The target was coenzyme PQQ synthesis protein D (PqqD) from Shimia, possibly a single domain of it. Its site was a largely helical surface with adjoining loops, where hydrophobic side chains lay among acidic and polar ones.

Target sequence: MKNVGYQNASLCWQAARECSVETNSKGAILTERACGTRHYLNATAAIVYLLCDKCHSTEDIAGFIAEQFSLENLPIDDVQGALDQLQAKGLIQRG

Starting antibody Fv: VH: QVQLKESGPGLVAPSQSLSITCTVSGFSLTSYADHWVRQPPGKGLEWLGVIFTKGLTFYNSALMSRVSISKDNSKSQVFLKMKSLQTDDTAMYYCARDDLPPRGGRSNFEYWGQGTSVTVSS VL: QAVVTQESALTTSPGETVTLTCRSSTGAVTTIHYANWVQEKPDHLFTGLIGGTSKRFPGVPARFSGSLIGDKAALTITGAQTEDEAIYFCALLYNGQWVFGGGTKLTVL

This is the structural model for those sequences.
């Protein structure tokens, strides 16, 4: 990673299971490859999930959303809520 | 060294589809996002869309019915497809790397390719 | 759709300070617009300078600075050099949509 000198992987989020992803205007449908279980994510949760790529911490995800949607404040609480739900489903983990 | 290089068809007939490939080196598409931007002759730059590390995309709302961005991380390639071309789609087409944000402010247009010229003419 | 307006051309001399501006048709430019500045040199050589209003990319000379001045985003070159002769574009973010200005041709004589 050329632009990052050091990345603390324990602060970054990543997928915990292999899933296929189908996106639409209302969010996403994830299908676990191992068992075929389907998860329905709203638009916010879908964006958060797709940023769990080993490169983004909670604050980085909130910063992305603030930039993308022109928010004056970081939506930390909303992002944490989405991360909590995804983690409770076993879909994401800390690095 | 970071490099991006666009490759496209040059000349396209009206109503046909456009495919342009951006080949990158010096960085991984699993760690950076890529934008597409075009510049019609004598005009300013027009943002077309972006694709992020795990395939999340956003598009220029005025063009989203005609534009699709995809990538192949293992081949270090990003693809722009546009359908239903008209003469006003004539432009230079560029890809540009988006710097991911773990350590500060973000650039959304840090490194650029040299562009590829597309002319839409019968 | 928002229109982003820049000076069409400016002339400065080596060693002088010059400021380029970036205005939004929707009102004041603020930090929520995440102003970016991009330099184009001959033969389509584009390089990003500034993102997020004021953050220089690694390797960008310190003479380039970004700020908000009044209702506009601004790129200031403190101590312009002859190699700074280029076209400078700004881009503003509106609810997930990037809009570029028309570019400013900077001449350094």
């Amino acid at each position: 990673m050329k632009n990052v000198g050091y990345q603390n992987a324990s602060l970054c989020w990543q997928a915990a299971r292999e899933c296929s992803v189908e996106t639409n205007s209302k969010g996403a449908i994830l299908t676990e490859r191992a068992c075929g279980t389907r998860h329905y994510l709203n638009a916010t949760a879908a964006i958060v999930y797709l940023l769990c790529d080993k490169c983004h911490s909670t604050e980085d995800i909130a910063g992305f959303i603030a930039e993308q949607f022109s928010l004056e404040n970081l939506p930390i609480d909303d992002v944490q809520g989405a991360l909590d739900q995804l983690q409770a489903k076993g879909l994401i983990q800390r690095g | 060294q970071v490099q991006l290089k666009e490759s496209g068809p040059g000349l396209v007939a009206p109503s046909q589809s456009l495919s342009i490939t951006c080949t990158v080196s010096g960085f991984s598409l699993t760690s950076y996002a890529d934008h597409w931007v075009r510049q019609p002759p004598g005009k300013g730059l027009e943002w077309l869309g972006v694709i992020f590390t795990k395939g999340l995309t956003f598009y220029n709302s005025a063009l989203m019915s005609r534009v699709s961005i995809s990538k192949d991380n293992s081949k270090s390639q990003v693809f722009l497809k546009m359908k239903s071309l008209q003469t006003d789609d004539t432009a230079m087409y560029y890809c540009a790397r988006d710097d991911l944000p773990p350590r500060g402010g973000r650039s959304n247009f840090e490194y650029w390719g040299q562009g590829t010229s597309v002319t839409v003419s019968s | 759709q928002a229109v982003v307006t820049q000076e069409s051309a400016l002339t400065t001399s080596p060693g002088e300070t010059v400021t380029l501006t970036c205005r939004s048709s929707t009102g004041a430019v603020t930090t929520i617009h995440y102003a970016n500045w991009v330099q184009e040199k001959p033969d389509h050589l584009f390089t990003g300078l500034i993102g997020g209003t004021s953050k220089r990319f690694p390797g960008v000379p310190a003479r380039f600075s970004g700020s908000l001045i009044g209702d506009k985003a601004a790129l200031t070159i403190t101590g312009a050099q002859t190699e700074d002769e280029a076209i400078y574009f700004c881009a503003l973010l509106y609810n997930g949509q990037w809009v570029f200005g028309g570019g400013t041709k900077l001449t350094v004589l």

All structures were modelled, and every binding outcome was predicted from them rather than measured. Binder residues are marked HC (heavy chain) or LC (light chain) and numbered sequentially along each chain.

At the start, the binder's CDR-H2 loop lay against target I47, L50, D53, F64 and Q68. CDR-H3 reached target Y6, H56 and E67, while the LC loops met the stretch from target E67 to E72.

Trial 1 made the substitution HC Y32H in CDR-H1, where the tyrosine had no stable contact with the target. In summary, the prediction was an improvement. The histidine had no stable contact either, so the interface did not explain the gain. The variant became the current lead.

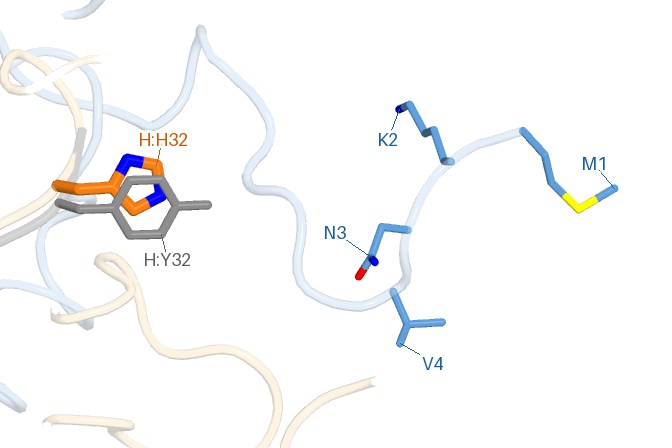
HC Y32H, with the old side chain in gray, the new one in orange, and target M1, K2, N3 and V4 in blue. Only one of the repeated predictions is pictured each time, with dashes for its possible hydrogen bonds; only those that persist from model to model count as bonds in the text.

Trial 2 changed the neighboring alanine, also without a lasting target contact, by HC A33G. For this variant, the predicted strength of binding grew, and the substitution was kept. Glycine added no contact, though removing the methyl group may have let CDR-H1 settle differently.

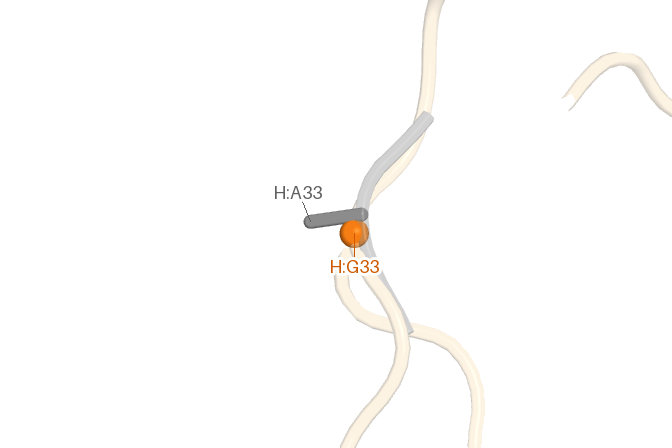
HC A33G, with no target residue near enough to be drawn.

Trial 3 introduced LC G96R in CDR-L3, where the glycine shared a backbone-to-backbone hydrogen bond with target Q68. With the binder so modified, its predicted affinity rose. Arginine preserved that bond and lay against target Q68 and F69, although HC L56 lost a contact with target L51. The long side chain probably covered surface that glycine had left bare. It joined the current lead.

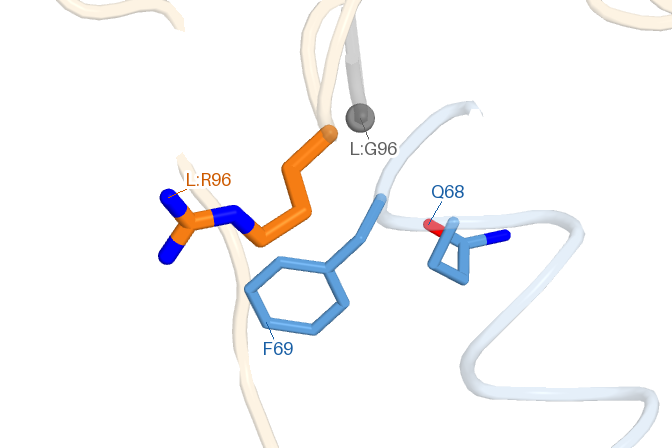
LC G96R with target Q68 and F69.

Trial 4 tested LC I32H in CDR-L1, where the isoleucine rested on target S70 and E72. The computed effect on binding was neutral. Histidine touched only target E72, and HC N108 lost its hydrogen bond to target E67, suggesting that the lost contacts mattered little. The substitution was not kept.

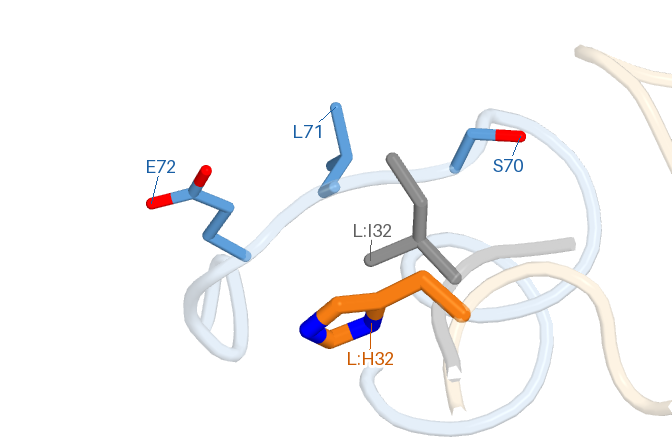
LC I32H with target S70, L71 and E72.

Trial 5 made HC L56F in CDR-H2, where the leucine sat against target I47, L50 and F64. The predicted verdict was a large loss. Phenylalanine reached the same residues, but HC T53 and HC K54 both lost contact with target D53. The bulkier ring may have displaced the loop, and the current lead kept its leucine.

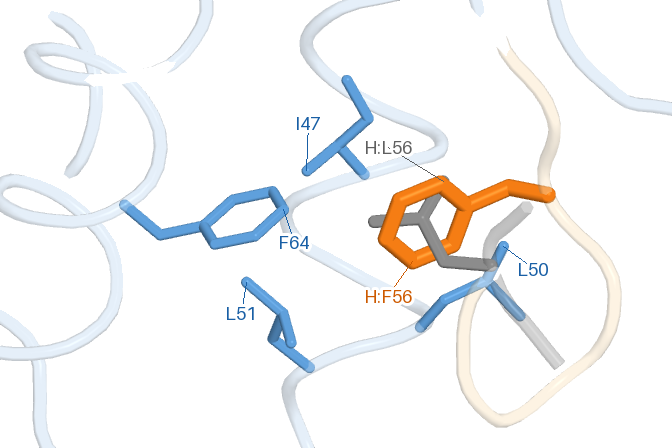
HC L56F with target I47, L50, L51 and F64.

Trial 6 applied LC N95Y to a CDR-L3 asparagine whose backbone hydrogen-bonded to target S70. The prediction amounted to a major setback. Tyrosine retained that bond and added contact with target F69, while HC T53 gained a hydrogen bond to the backbone of target L50. These contacts did not account for the loss, and the variant was dropped.

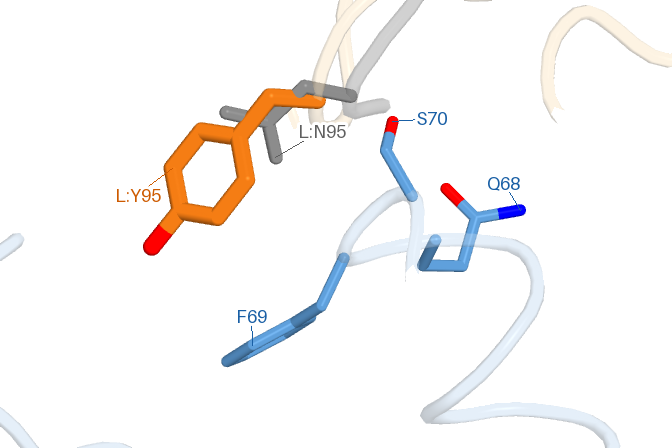
LC N95Y with target Q68, F69 and S70.

Trial 7 introduced HC T53D in CDR-H2, where the threonine touched and hydrogen-bonded to target D53. Predicted binding persisted at about the same strength. The aspartate placed a like charge near target D53, but HC S31 gained a hydrogen bond to that residue and a contact with target C55, perhaps offsetting the repulsion. The current lead was unchanged.

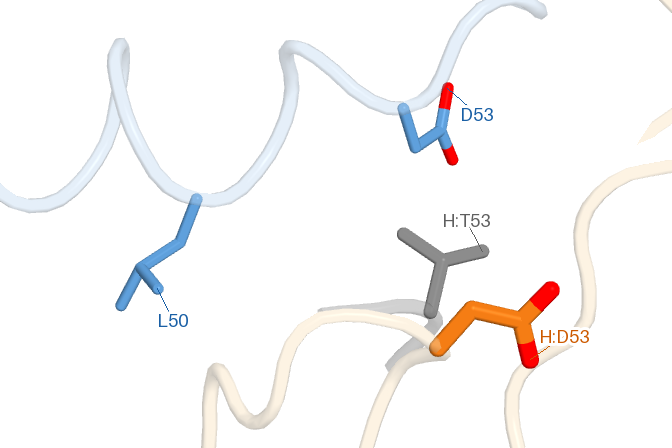
HC T53D with target L50 and D53.

Trial 8 made HC P101K in CDR-H3, where the current lead's proline lay against target D60. After this change, modelled affinity held steady. The lysine only grazed target V4 and formed no salt bridge with target D60, so its charge apparently found no useful partner. The proline stayed.

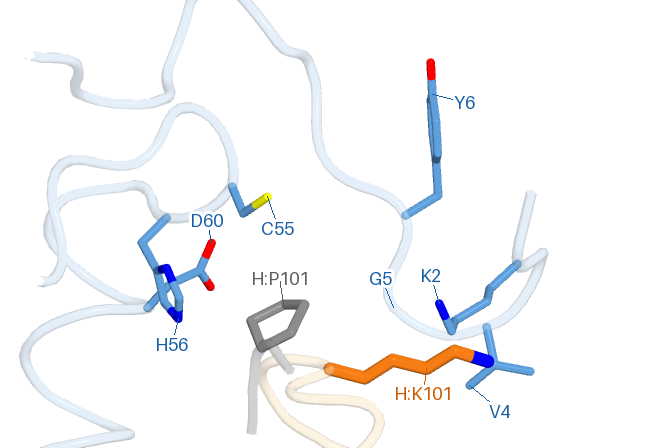
HC P101K with target residues including V4, H56 and D60.

Trial 9 tested HC F52D in CDR-H2, where the phenylalanine rested against target F64. The predicted effect on binding was severely detrimental. The variant could not be placed reliably on the target, so its contacts were unknown. Trading an aromatic ring for a charge beside a hydrophobic patch was a plausible cause, and the substitution was discarded.

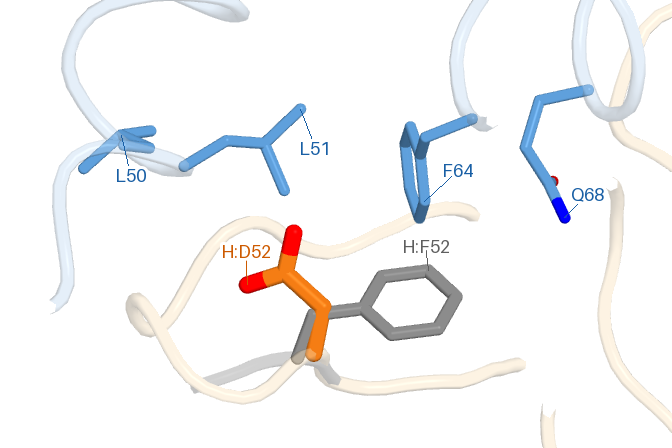
HC F52D laid onto the earlier design's pose, with target L50, L51, F64 and Q68.

Trial 10 applied HC K54Q to a CDR-H2 lysine lying along target Y49, L50 and D53. The computed verdict was neutral. Glutamine still touched target D53 and hydrogen-bonded to the backbone of target L50 and C52. A positive charge therefore seemed dispensable here, though the current lead retained its lysine.

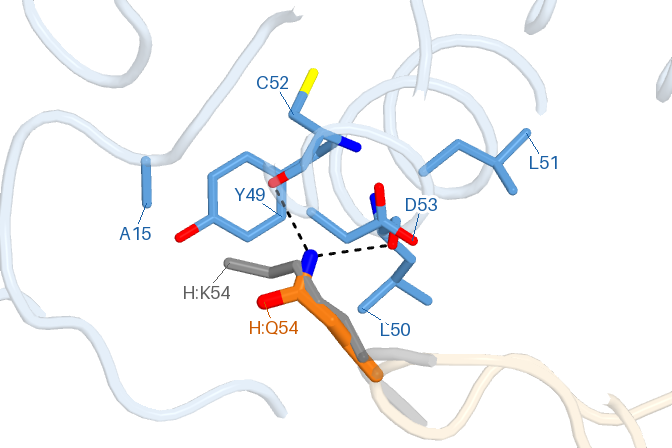
HC K54Q with target residues including Y49, L50, C52 and D53.

Trial 11 combined HC L29H in CDR-H1 with HC R103P in CDR-H3. The leucine had no stable target contact, and the arginine by then formed a salt bridge with target D60. Overall, the prediction was an improvement, and both substitutions entered the current lead.

The histidine made no lasting contact, and the proline only brushed target D60. Elsewhere, HC S31 gained a hydrogen bond to target D53 and contact with target C55, and HC L56 regained target L51. HC T53 lost its hydrogen bond to target D53, and HC L100 left target H56 and F64. The HC loops may have settled into a better fit, but neither substitution could be credited alone.

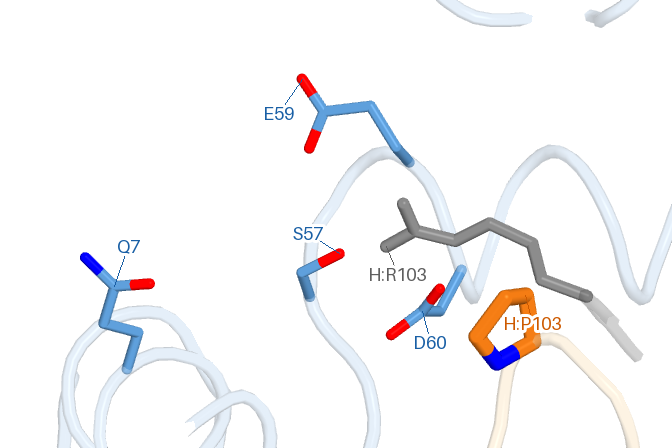
HC R103P with target Q7, S57, E59 and D60.

Trial 12 paired HC P103N in CDR-H3 with LC Y34K in CDR-L1. The proline had skimmed target D60, and the tyrosine had rested on target E67. For this variant, predicted binding strength stayed about level. The asparagine had no stable contact, and the lysine touched target E67 without forming a salt bridge. HC P102 lost target C55, H56 and D60, while LC I32 gained target S70 and LC N95 gained target F69, possibly an even trade. Neither substitution was kept.

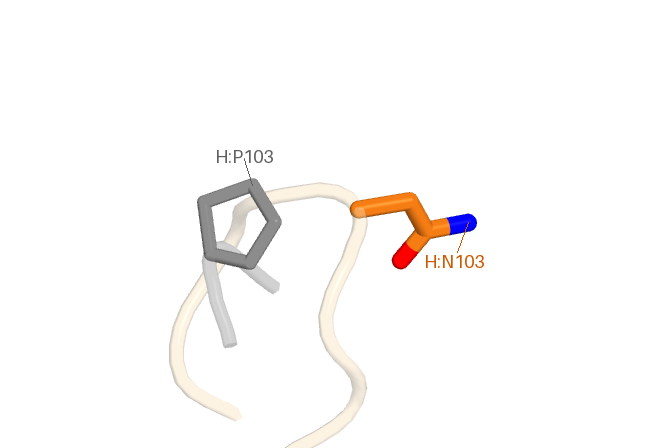
HC P103N, with the old binder laid onto the new pose and no target residue near enough to be drawn.

Trial 13 made LC L93Y in CDR-L3, where the leucine sat against target E67 and Q68. With this substitution, predicted affinity fell sharply. Tyrosine touched target Q68 and hydrogen-bonded to its backbone and side chain, but no longer met target E67, and HC L56 lost target L51. The larger ring may have shifted the fit at a cost the new bonds could not repay. The leucine remained.

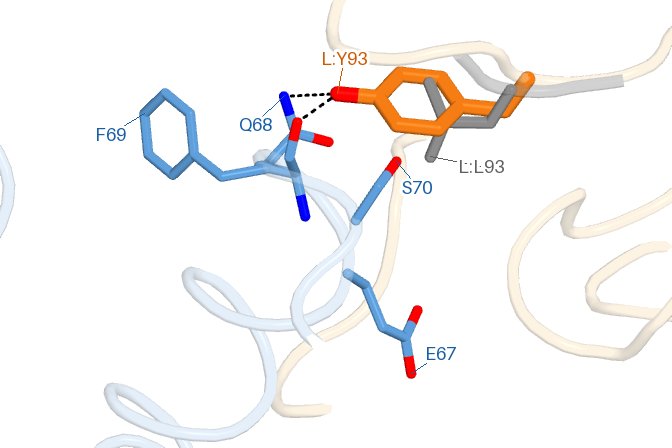
LC L93Y with target E67, Q68, F69 and S70.

Trial 14 combined HC S31D in CDR-H1 with HC P103W in CDR-H3. The serine had hydrogen-bonded to target D53 and touched target C55, while the proline had just reached target D60. The modelled effect on binding was strongly detrimental. The aspartate merely grazed target H56, and the tryptophan target V4. HC K54, HC L56 and HC P102 lost target L50, L51 and C55 respectively, although contacts appeared elsewhere with target I47, F69 and S70. Repulsion from target D53 or the tryptophan's bulk could have been responsible, and both substitutions were set aside.

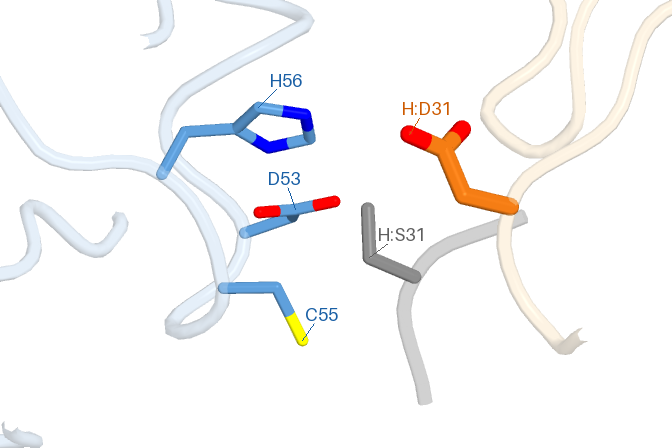
HC S31D with target D53, C55 and H56.

Trial 15 joined HC F52S with LC N95Y, changing the ring that met target F64 and the asparagine whose backbone bonded to target S70. The predicted verdict was a heavy loss, and the pair was dropped. No dependable arrangement of the complex emerged. Losing the ring may have hurt, but LC N95Y had already fared badly alone, so the serine's share was unknown.

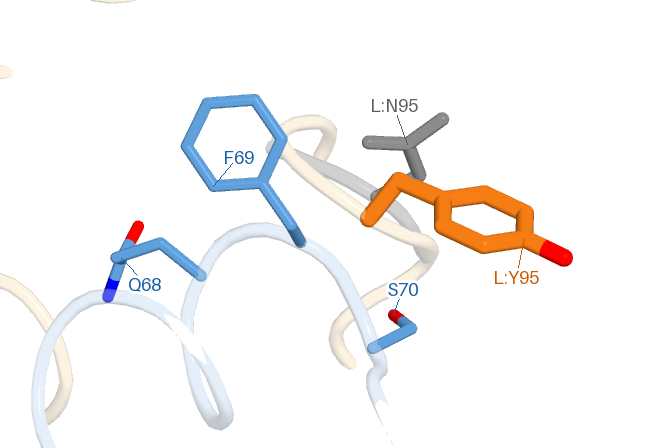
LC N95Y laid onto the earlier design's pose, with target Q68, F69 and S70.

Trial 16 paired HC P102M with LC R96M. The CDR-H3 proline had lain against target C55, H56 and D60, and the CDR-L3 arginine against target Q68 and F69, with a backbone bond to the former. In sum, the prediction was a large setback. HC M102 only brushed target Q7, while LC M96 kept the backbone bond and target F69 but no longer rested on target Q68. Since the proline's contacts had vanished in trial 12 without a net penalty, altered loop shape or loss of the arginine may have mattered more. Neither substitution was carried forward.

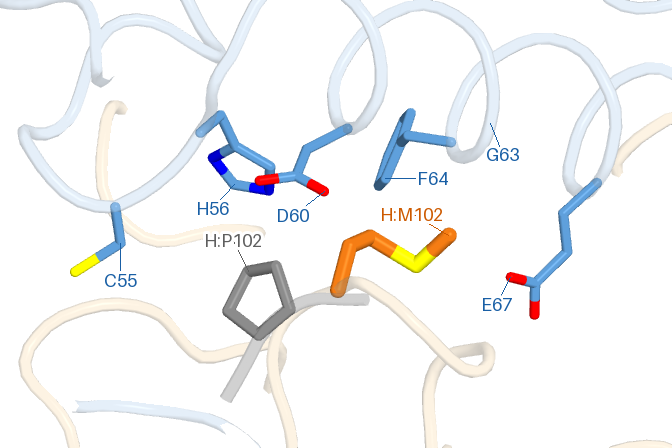
HC P102M with target residues including C55, H56 and D60.

Trial 17 tested HC R106N in CDR-H3, where the arginine lay across target F64 and E67 and formed a salt bridge with the latter. The variant's expected binding strength was about the same. Asparagine hydrogen-bonded to target H56 instead, suggesting that the salt bridge was replaceable. The current lead stood.

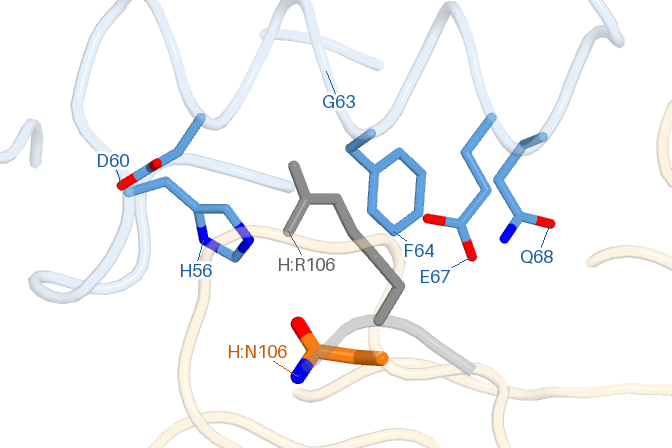
HC R106N with target residues including H56, F64 and E67.

The best design overall came from trial 11 and carried HC L29H, HC Y32H, HC A33G, HC R103P and LC G96R. It was predicted to bind far better than the starting Fv, and its interface was modelled with confidence.

Final design: VH: QVQLKESGPGLVAPSQSLSITCTVSGFSHTSHGDHWVRQPPGKGLEWLGVIFTKGLTFYNSALMSRVSISKDNSKSQVFLKMKSLQTDDTAMYYCARDDLPPPGGRSNFEYWGQGTSVTVSS VL: QAVVTQESALTTSPGETVTLTCRSSTGAVTTIHYANWVQEKPDHLFTGLIGGTSKRFPGVPARFSGSLIGDKAALTITGAQTEDEAIYFCALLYNRQWVFGGGTKLTVL

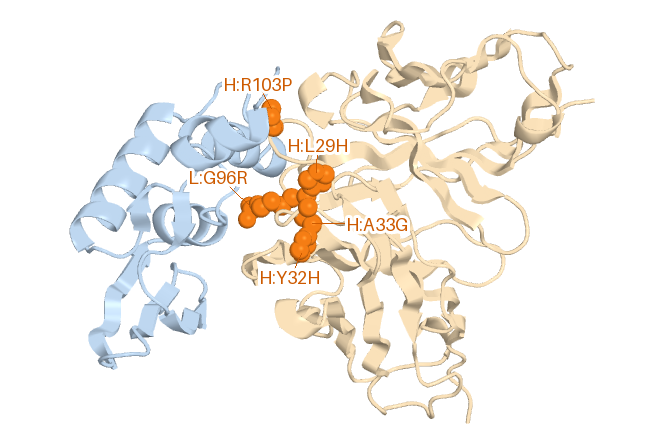
The whole final complex, with the target in pale blue, the binder in pale orange, and side chains that differ from the start as orange spheres.

Taken together, the predictions favored a close hydrophobic fit between CDR-H2 and target I47, L50, L51 and F64. That meant an aromatic ring at HC 52 and leucine rather than phenylalanine at HC 56, supported by HC F58, which was never varied. Along target E67 to S70, they favored leucine at LC 93, asparagine at LC 95 and the long arginine side chain at LC 96, with the latter two making backbone hydrogen bonds. Near target D53, C55, H56 and D60, the best design used a small, neutral serine at HC 31 and proline at HC 102, although both were changed only in paired substitutions. Histidine at HC 32 and glycine at HC 33 helped without stable target contacts.

The predictions disfavored larger aromatic side chains at HC 56, LC 93 and LC 95, even when these added contacts, as well as an acid at HC 52 and possibly at HC 31. There was more latitude at HC 53, HC 54, HC 101, HC 106 and LC 32. Despite the site's acidic residues, designs gave up the salt bridge to target D60 or E67 without a net predicted penalty, so shape and loop fit appeared to matter more than pairing charges.